Researcher: The target is DNA gyrase subunit A from Micrococcaceae, possibly just one domain of it. Its sequence is: MNHDERQLREELSILEALLQAMDRRGEVFQAIEDSEDVDEAIQRVGQLLGVGAIESRAVLDLQARRLTRDQRRKSAFRANELRSLLLNDL

The starting design, an 87-residue minibinder, is: DEEFRRASERFRQAREEGDPERKAEALRALIRLMREALERGDYDRAEEIFDTTYDGFPPADKDPETREAIAEFFRLYIALLKAKKNQ

In silico complex, binder last:
């Protein structure tokens, strides 16, 4: 046994990395900002959190989702602002 | 969509009120919805639920029930990543 145990250990390692990254968001963000490409970001985040490349990729995906969410929020805020202005002109 | 909107609103309100029990309850409702989406293969929906919920996570929540719900939420996130990798 073996395959199932290995999978569970991998999942636990990724989970722990995600929780650590959430607690250390500023450090993770800085490591990504200091990087010139994805491969460097994987290495810097892995070094920072004491984890391997698989865990680092999961952390990077989590950070990318936050940036995308923030951009969507900015767009929605701007749309609401324009809607408000248009209603006032009615 | 209605269940998702109501659970998201409950989570937002519990955060503003500082009520850790209601916060954990709202998170568990969102977890159920995300799990159900994953089980039926609706990865776009699961992703939407995750992104919306994660946007509201406090930076360093120390409440044990909330942290346990967050850990379960990240387990679903890991499942989502694996499912998308196999597409």
């Amino acid at each position: 046994m073996n395959h199932d145990e290995r999978q569970l250990r991998e999942e636990l390692s990724i989970l722990e990395a995600l929780l650590q990254a959430m607690d250390r968001r500023g450090e993770v963000f800085q490591a990504i900002e200091d990087s010139e490409d994805v491969d460097e970001a994987i290495q810097r985040v892995g070094q920072l959190l004491g984890v391997g490349a698989i865990e680092s990729r999961a952390v990077l995906d989590l950070q990318a989702r936050r940036l995308t969410r923030d951009q969507r929020r900015k767009s929605a805020f701007r749309a609401n602002e324009l809607r408000s202005l248009l209603l006032n002109d009615l | 969509d209605e269940e998702f909107r109501r659970a998201s609103e409950r989570f937002r309100q519990a955060r503003e009120e500082g009520d850790p029990e209601r916060k954990a309850e709202a998170l568990r409702a969102l977890i159920r919805l995300m799990r159900e989406a994953l089980e039926r293969g609706d990865y776009d929906r699961a992703e939407e639920i995750f992104d919306t919920t994660y946007d509201g996570f406090p930076p360093a929540d120390k409440d044990p029930e909330t942290r346990e719900a967050i850990a379960e939420f990240f387990r679903l996130y890991i499942a989502l990543l694996k499912a998308k990798k196999n597409q």

What does the site look like?

Modeller: It is helical, with a hydrophobic patch of target I14, L15, L18, L19, M22 and L62. Around that lie the target's acidic E10, E11, D23 and D61 and basic R25, R65, R66, R69 and R73. The binder meets it mainly with helices 3 and 4. All structures and binding outcomes here come from computation, not measurement.

Researcher: Each variant is compared with the parent sequence, the best design so far. How does predicted affinity change with P58->E?

Modeller: It falls sharply. The binder's loop proline only grazes target R25, and the variant cannot be placed reliably. So faint a contact doesn't explain the loss, though proline may help shape the loop.

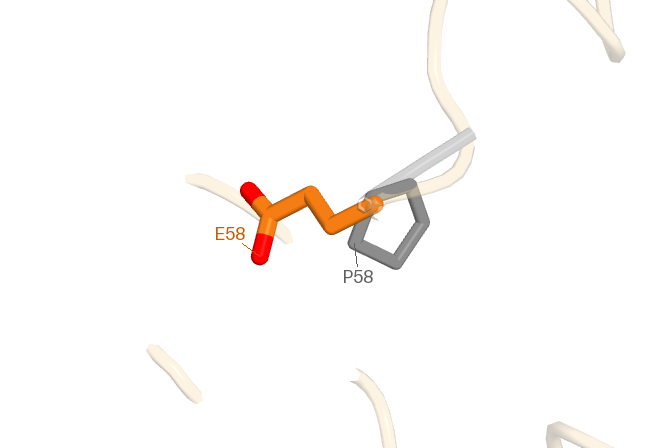
P58->E laid onto the parent's pose, with the old side chain gray and the new one orange; target residues, blue in close-ups, are too distant to appear. The close-ups each come from a single predicted structure, whose polar contacts are dashed; the description keeps to bonds found in a majority of the models.

Researcher: Does I78->V give better affinity than the parent sequence has?

Modeller: No, predicted affinity is far poorer. On binder helix 4, I78 nestles against target I14, L15 and L18, whereas valine yields no dependable binding arrangement. Being one carbon smaller, it probably underfills that patch.

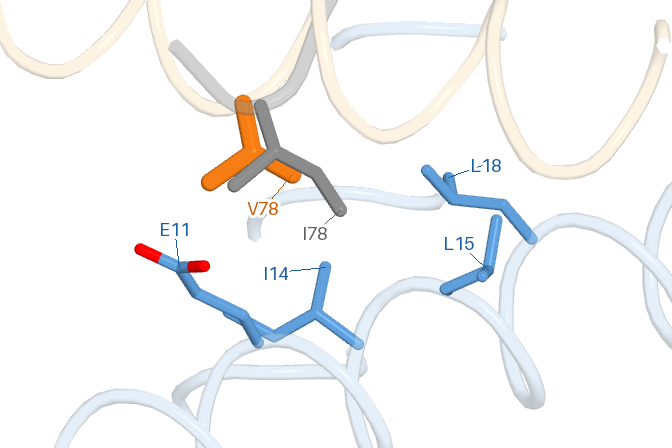
I78->V laid onto the parent's pose, beside target E11, I14, L15 and L18.

Researcher: Might Y77->F be expected to bind more poorly?

Modeller: No, it is predicted to bind better, and it becomes the parent sequence. The helix 4 tyrosine lies against target L18, L62 and R65 and hydrogen-bonds to target D61. Phenylalanine touches them all without that bond, while binder F57 gains a backbone hydrogen bond to target R25. The ring seems to matter more than the hydroxyl.

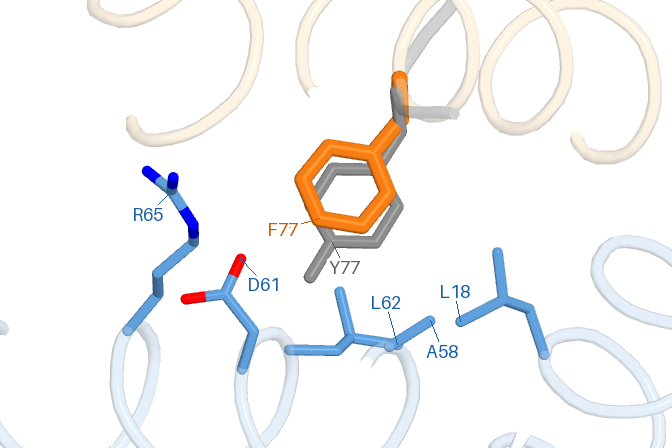
Y77->F among target L18, A58, D61, L62 and R65.

Researcher: What does F57->I do to predicted affinity?

Modeller: It falls. This loop position keeps its backbone hydrogen bond to target R25, but binder A71 loses contact with target L19. Replacing the ring with a branched side chain may shift how the binder sits.

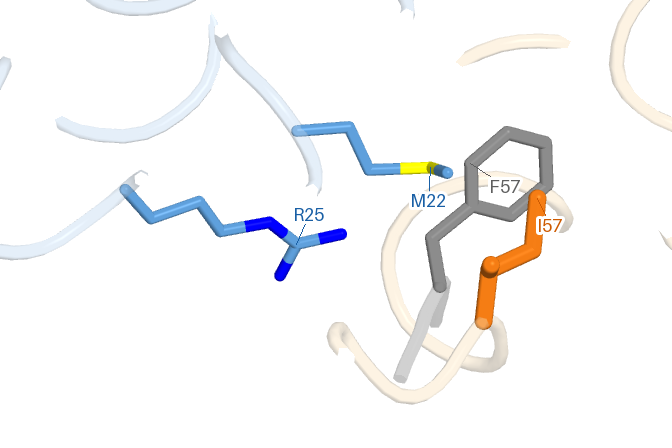
F57->I beside target M22 and R25.

Researcher: Does E47->Q/Y54->R/D55->W improve on the parent's affinity?

Modeller: No, modelled affinity is much poorer. In the parent's helix 3, E47 and D55 form salt bridges with target R65 and R69 respectively, and Y54 rests on target L62. No convincing complex emerges for the variant. Removing two acids and adding an arginine plausibly suits this basic surface badly, but no single swap can be blamed.

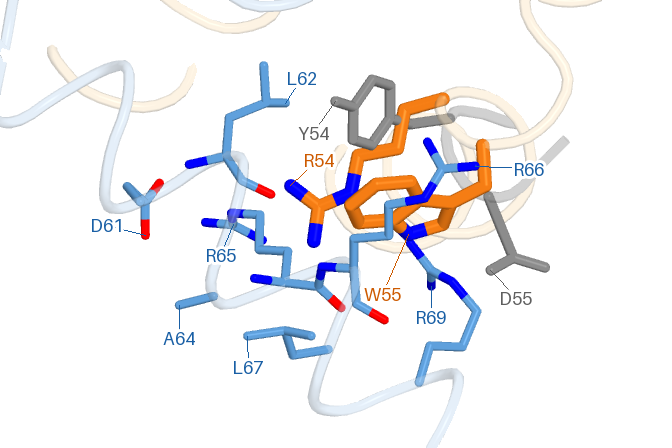
D55->W and Y54->R laid onto the parent's pose, near target L62, R65, R66 and R69.

Researcher: Would you expect weaker binding from K82->R?

Modeller: No, predicted binding is similar, so the parent stays. The helix 4 lysine pairs with target E11, and arginine reaches target E10 as well. Binder F57 loses its backbone bond to target R25, which may offset the gain.

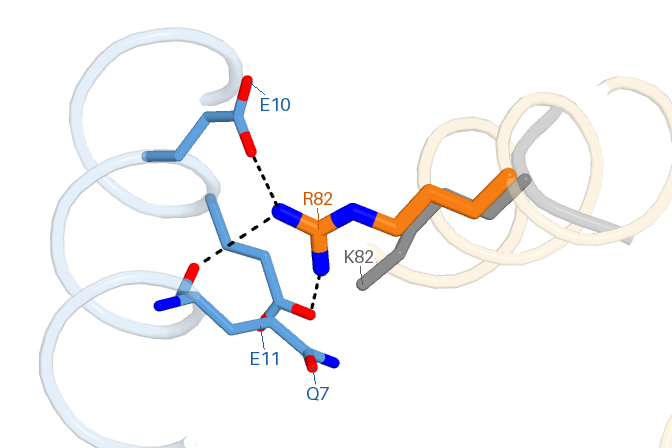
K82->R near target Q7, E10 and E11.

Researcher: Describe the change in predicted affinity from I78->M.

Modeller: It drops. Methionine meets target I14, L15 and L18 just as isoleucine does, although binder A71 comes away from target L19. Taken with valine, this suggests that both isoleucine's size and its branched shape suit the patch.

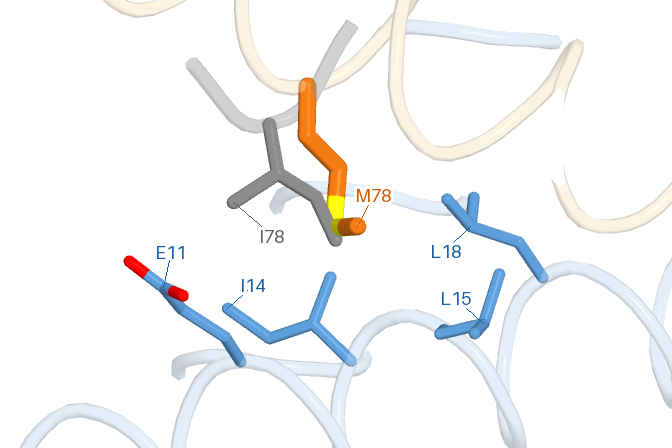
I78->M beside target E11, I14, L15 and L18.

Researcher: Does I70->V give better affinity?

Modeller: No, predicted affinity is about equal, and the swap isn't kept. Either side chain reaches target M22 from helix 4, so the extra carbon appears dispensable here.

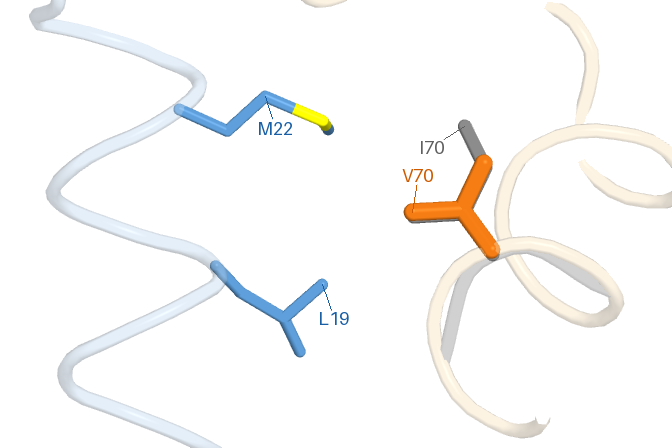
I70->V beside target L19 and M22.

Researcher: Might D55->N bind more poorly?

Modeller: No, similar binding is expected, and the parent is unchanged. The salt bridge to target R69 gives way to glancing contacts with target R65 and R66, and binder F57 loses its bond to target R25. Apparently this charge is not essential on its own.

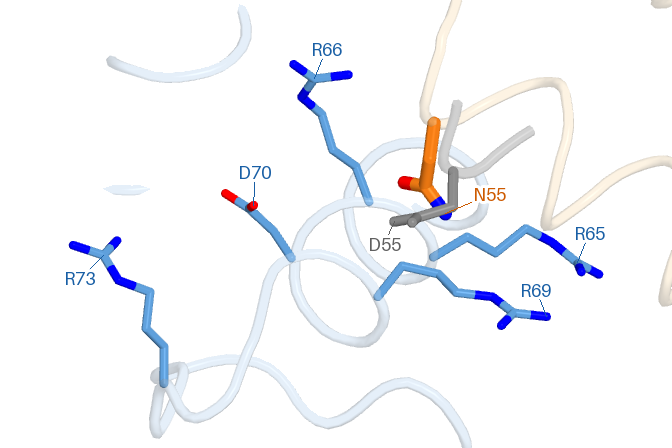
D55->N near target R65, R66, R69, D70 and R73.

Researcher: How does predicted affinity respond to F57->Y?

Modeller: It holds steady, so phenylalanine stays. The backbone bond to target R25 persists, and binder P59 now leans on that arginine too. Since isoleucine does worse, the loop may prefer an aromatic ring here.

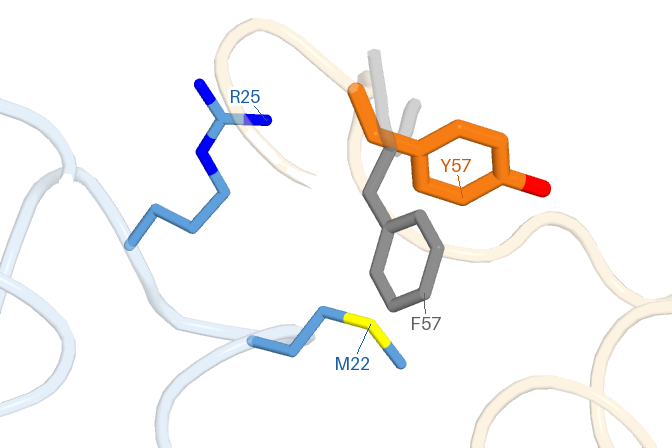
F57->Y beside target M22 and R25.

Researcher: Does R75->P beat the parent's affinity?

Modeller: No, computed affinity is far poorer. Binder R75 lies against target L15, while the proline variant has no trustworthy placement. Proline lacks the backbone hydrogen a helix needs, so it probably disrupts helix 4 amid the hydrophobic contacts.

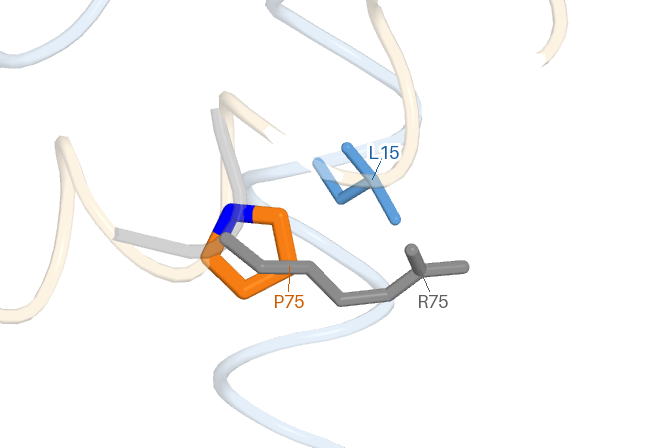
R75->P laid onto the parent's pose, beside target L15.

Researcher: Might F50->L/P58->E/K82->R be expected to bind more weakly?

Modeller: No, better binding is predicted, and all three swaps enter the parent sequence. On helix 3, F50 contacts target L62, whereas leucine contacts target R65. Binder E58 skims target M22, as the proline does, and also target R25. Binder R82 keeps the salt bridge to target E11. Elsewhere, binder P59 gains target D23, while binder D55, A71 and F77 lose their packing against target R69, L19 and R65 respectively.

These contacts don't clearly explain the gain. In earlier parents, P58->E alone is far worse and K82->R is neutral, but F50->L is never tried alone, so the credit belongs to the combination.

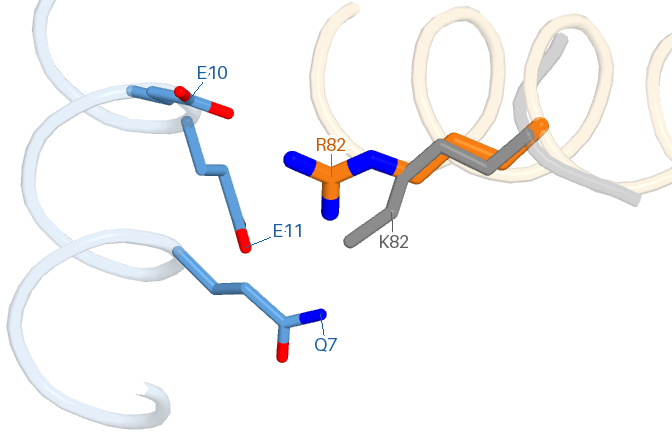
K82->R beside target Q7, E10 and E11.

Researcher: What happens to predicted affinity with A71->D?

Modeller: It falls steeply. Both side chains only brush target L15 and L19 from helix 4, and binder D51 even gains a backbone hydrogen bond to target R69. Aspartate is a poor helix former, and its short side chain may hold the charge uncomfortably near those leucines.

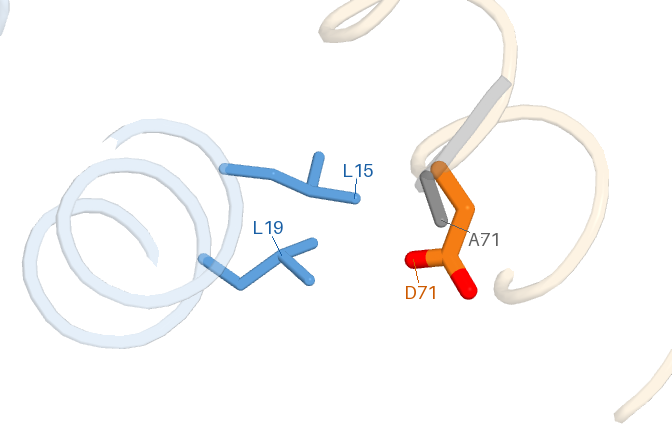
A71->D beside target L15 and L19.

Researcher: Does Y54->V give better affinity than the parent has?

Modeller: Yes, predicted affinity is better, and the swap is carried forward. Valine keeps the tyrosine's packing with target L62 and R66, and trades a hydrogen bond to target Q63 for a backbone one to target R66. Binder E58 also gains a salt bridge with target R25. The smaller side chain may let helix 3 and the loop settle more snugly.

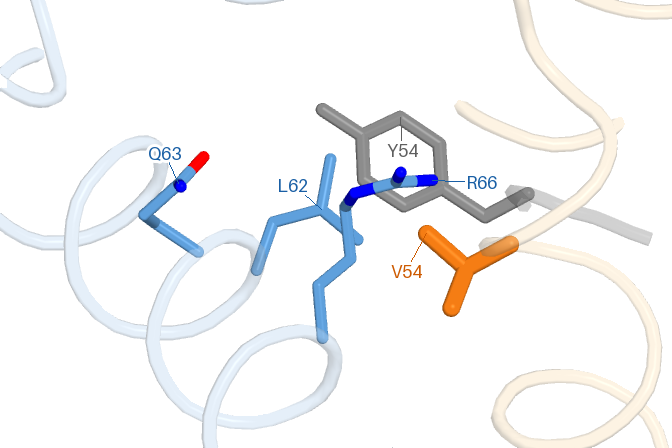
Y54->V near target L62, Q63 and R66.

Researcher: Is poorer binding expected from A71->E?

Modeller: No, modelled binding is similar, so alanine stays. Glutamate rests against target L19, which alanine scarcely reaches. It suits helices better than aspartate and may carry its charge out toward water, though the two acids are tried in different parents.

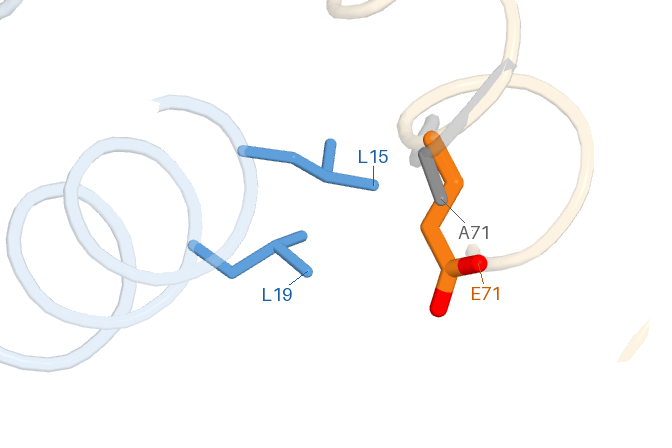
A71->E beside target L15 and L19.

Researcher: Describe the effect of A29->E/Y43->L/F77->Y on predicted affinity.

Modeller: It holds steady, and none of the swaps is kept. Binder positions 29 and 43, on helices 2 and 3, make no lasting target contact before or after. Tyrosine retains the packing with target L18 and L62, adding hydrogen bonds to target D61 and the backbone of target A58 and L62. Meanwhile binder P59 and L81 lose target D23 and A58 respectively. The hydroxyl again brings no evident advantage, though the other swaps could mask its effect.

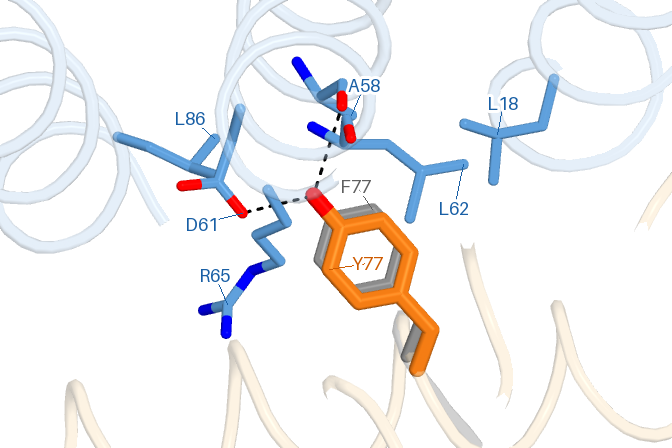
F77->Y among target L18, A58, D61, L62 and R65.

Researcher: Which design is best overall?

Modeller: The one carrying F50->L/Y54->V/P58->E/Y77->F/K82->R, which has a confidently modelled interface and is predicted to bind far better than the start. Its sequence is: DEEFRRASERFRQAREEGDPERKAEALRALIRLMREALERGDYDRAEEILDTTVDGFEPADKDPETREAIAEFFRLFIALLRAKKNQ

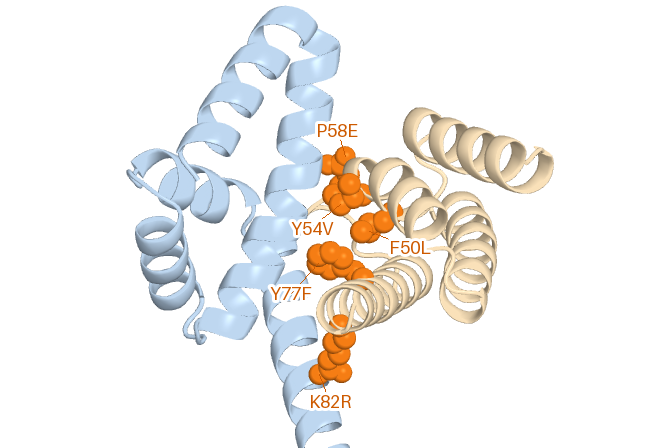
The final complex, with the target pale blue, the binder pale orange and side chains that differ from the start as orange spheres.

Researcher: What does this target want from a binder?

Modeller: The predictions favor a hydrophobic face on helix 4, with binder I70, F74, F77, I78 and L81 covering the target's leucine-rich patch. Binder position 78 prefers isoleucine to valine or methionine, 77 does well with a plain aromatic ring, and 70 tolerates valine. Nearby, they favor a compact valine at binder 54 and an aromatic residue at 57.

Around that core, the modelled charges are largely complementary. Binder E47, D51 and D55 face target R65, R66 and R73, and binder E58 pairs with target R25. Binder R67 meets target D23, and binder R82 meets target E10 and E11. Individual salt bridges can be dispensable, and binder L50, E58 and R82 are favored only as a set.

The predictions argue against proline within helix 4, aspartate at binder 71, and stripping acids from helix 3 while adding bulk and positive charge opposite the target's arginines.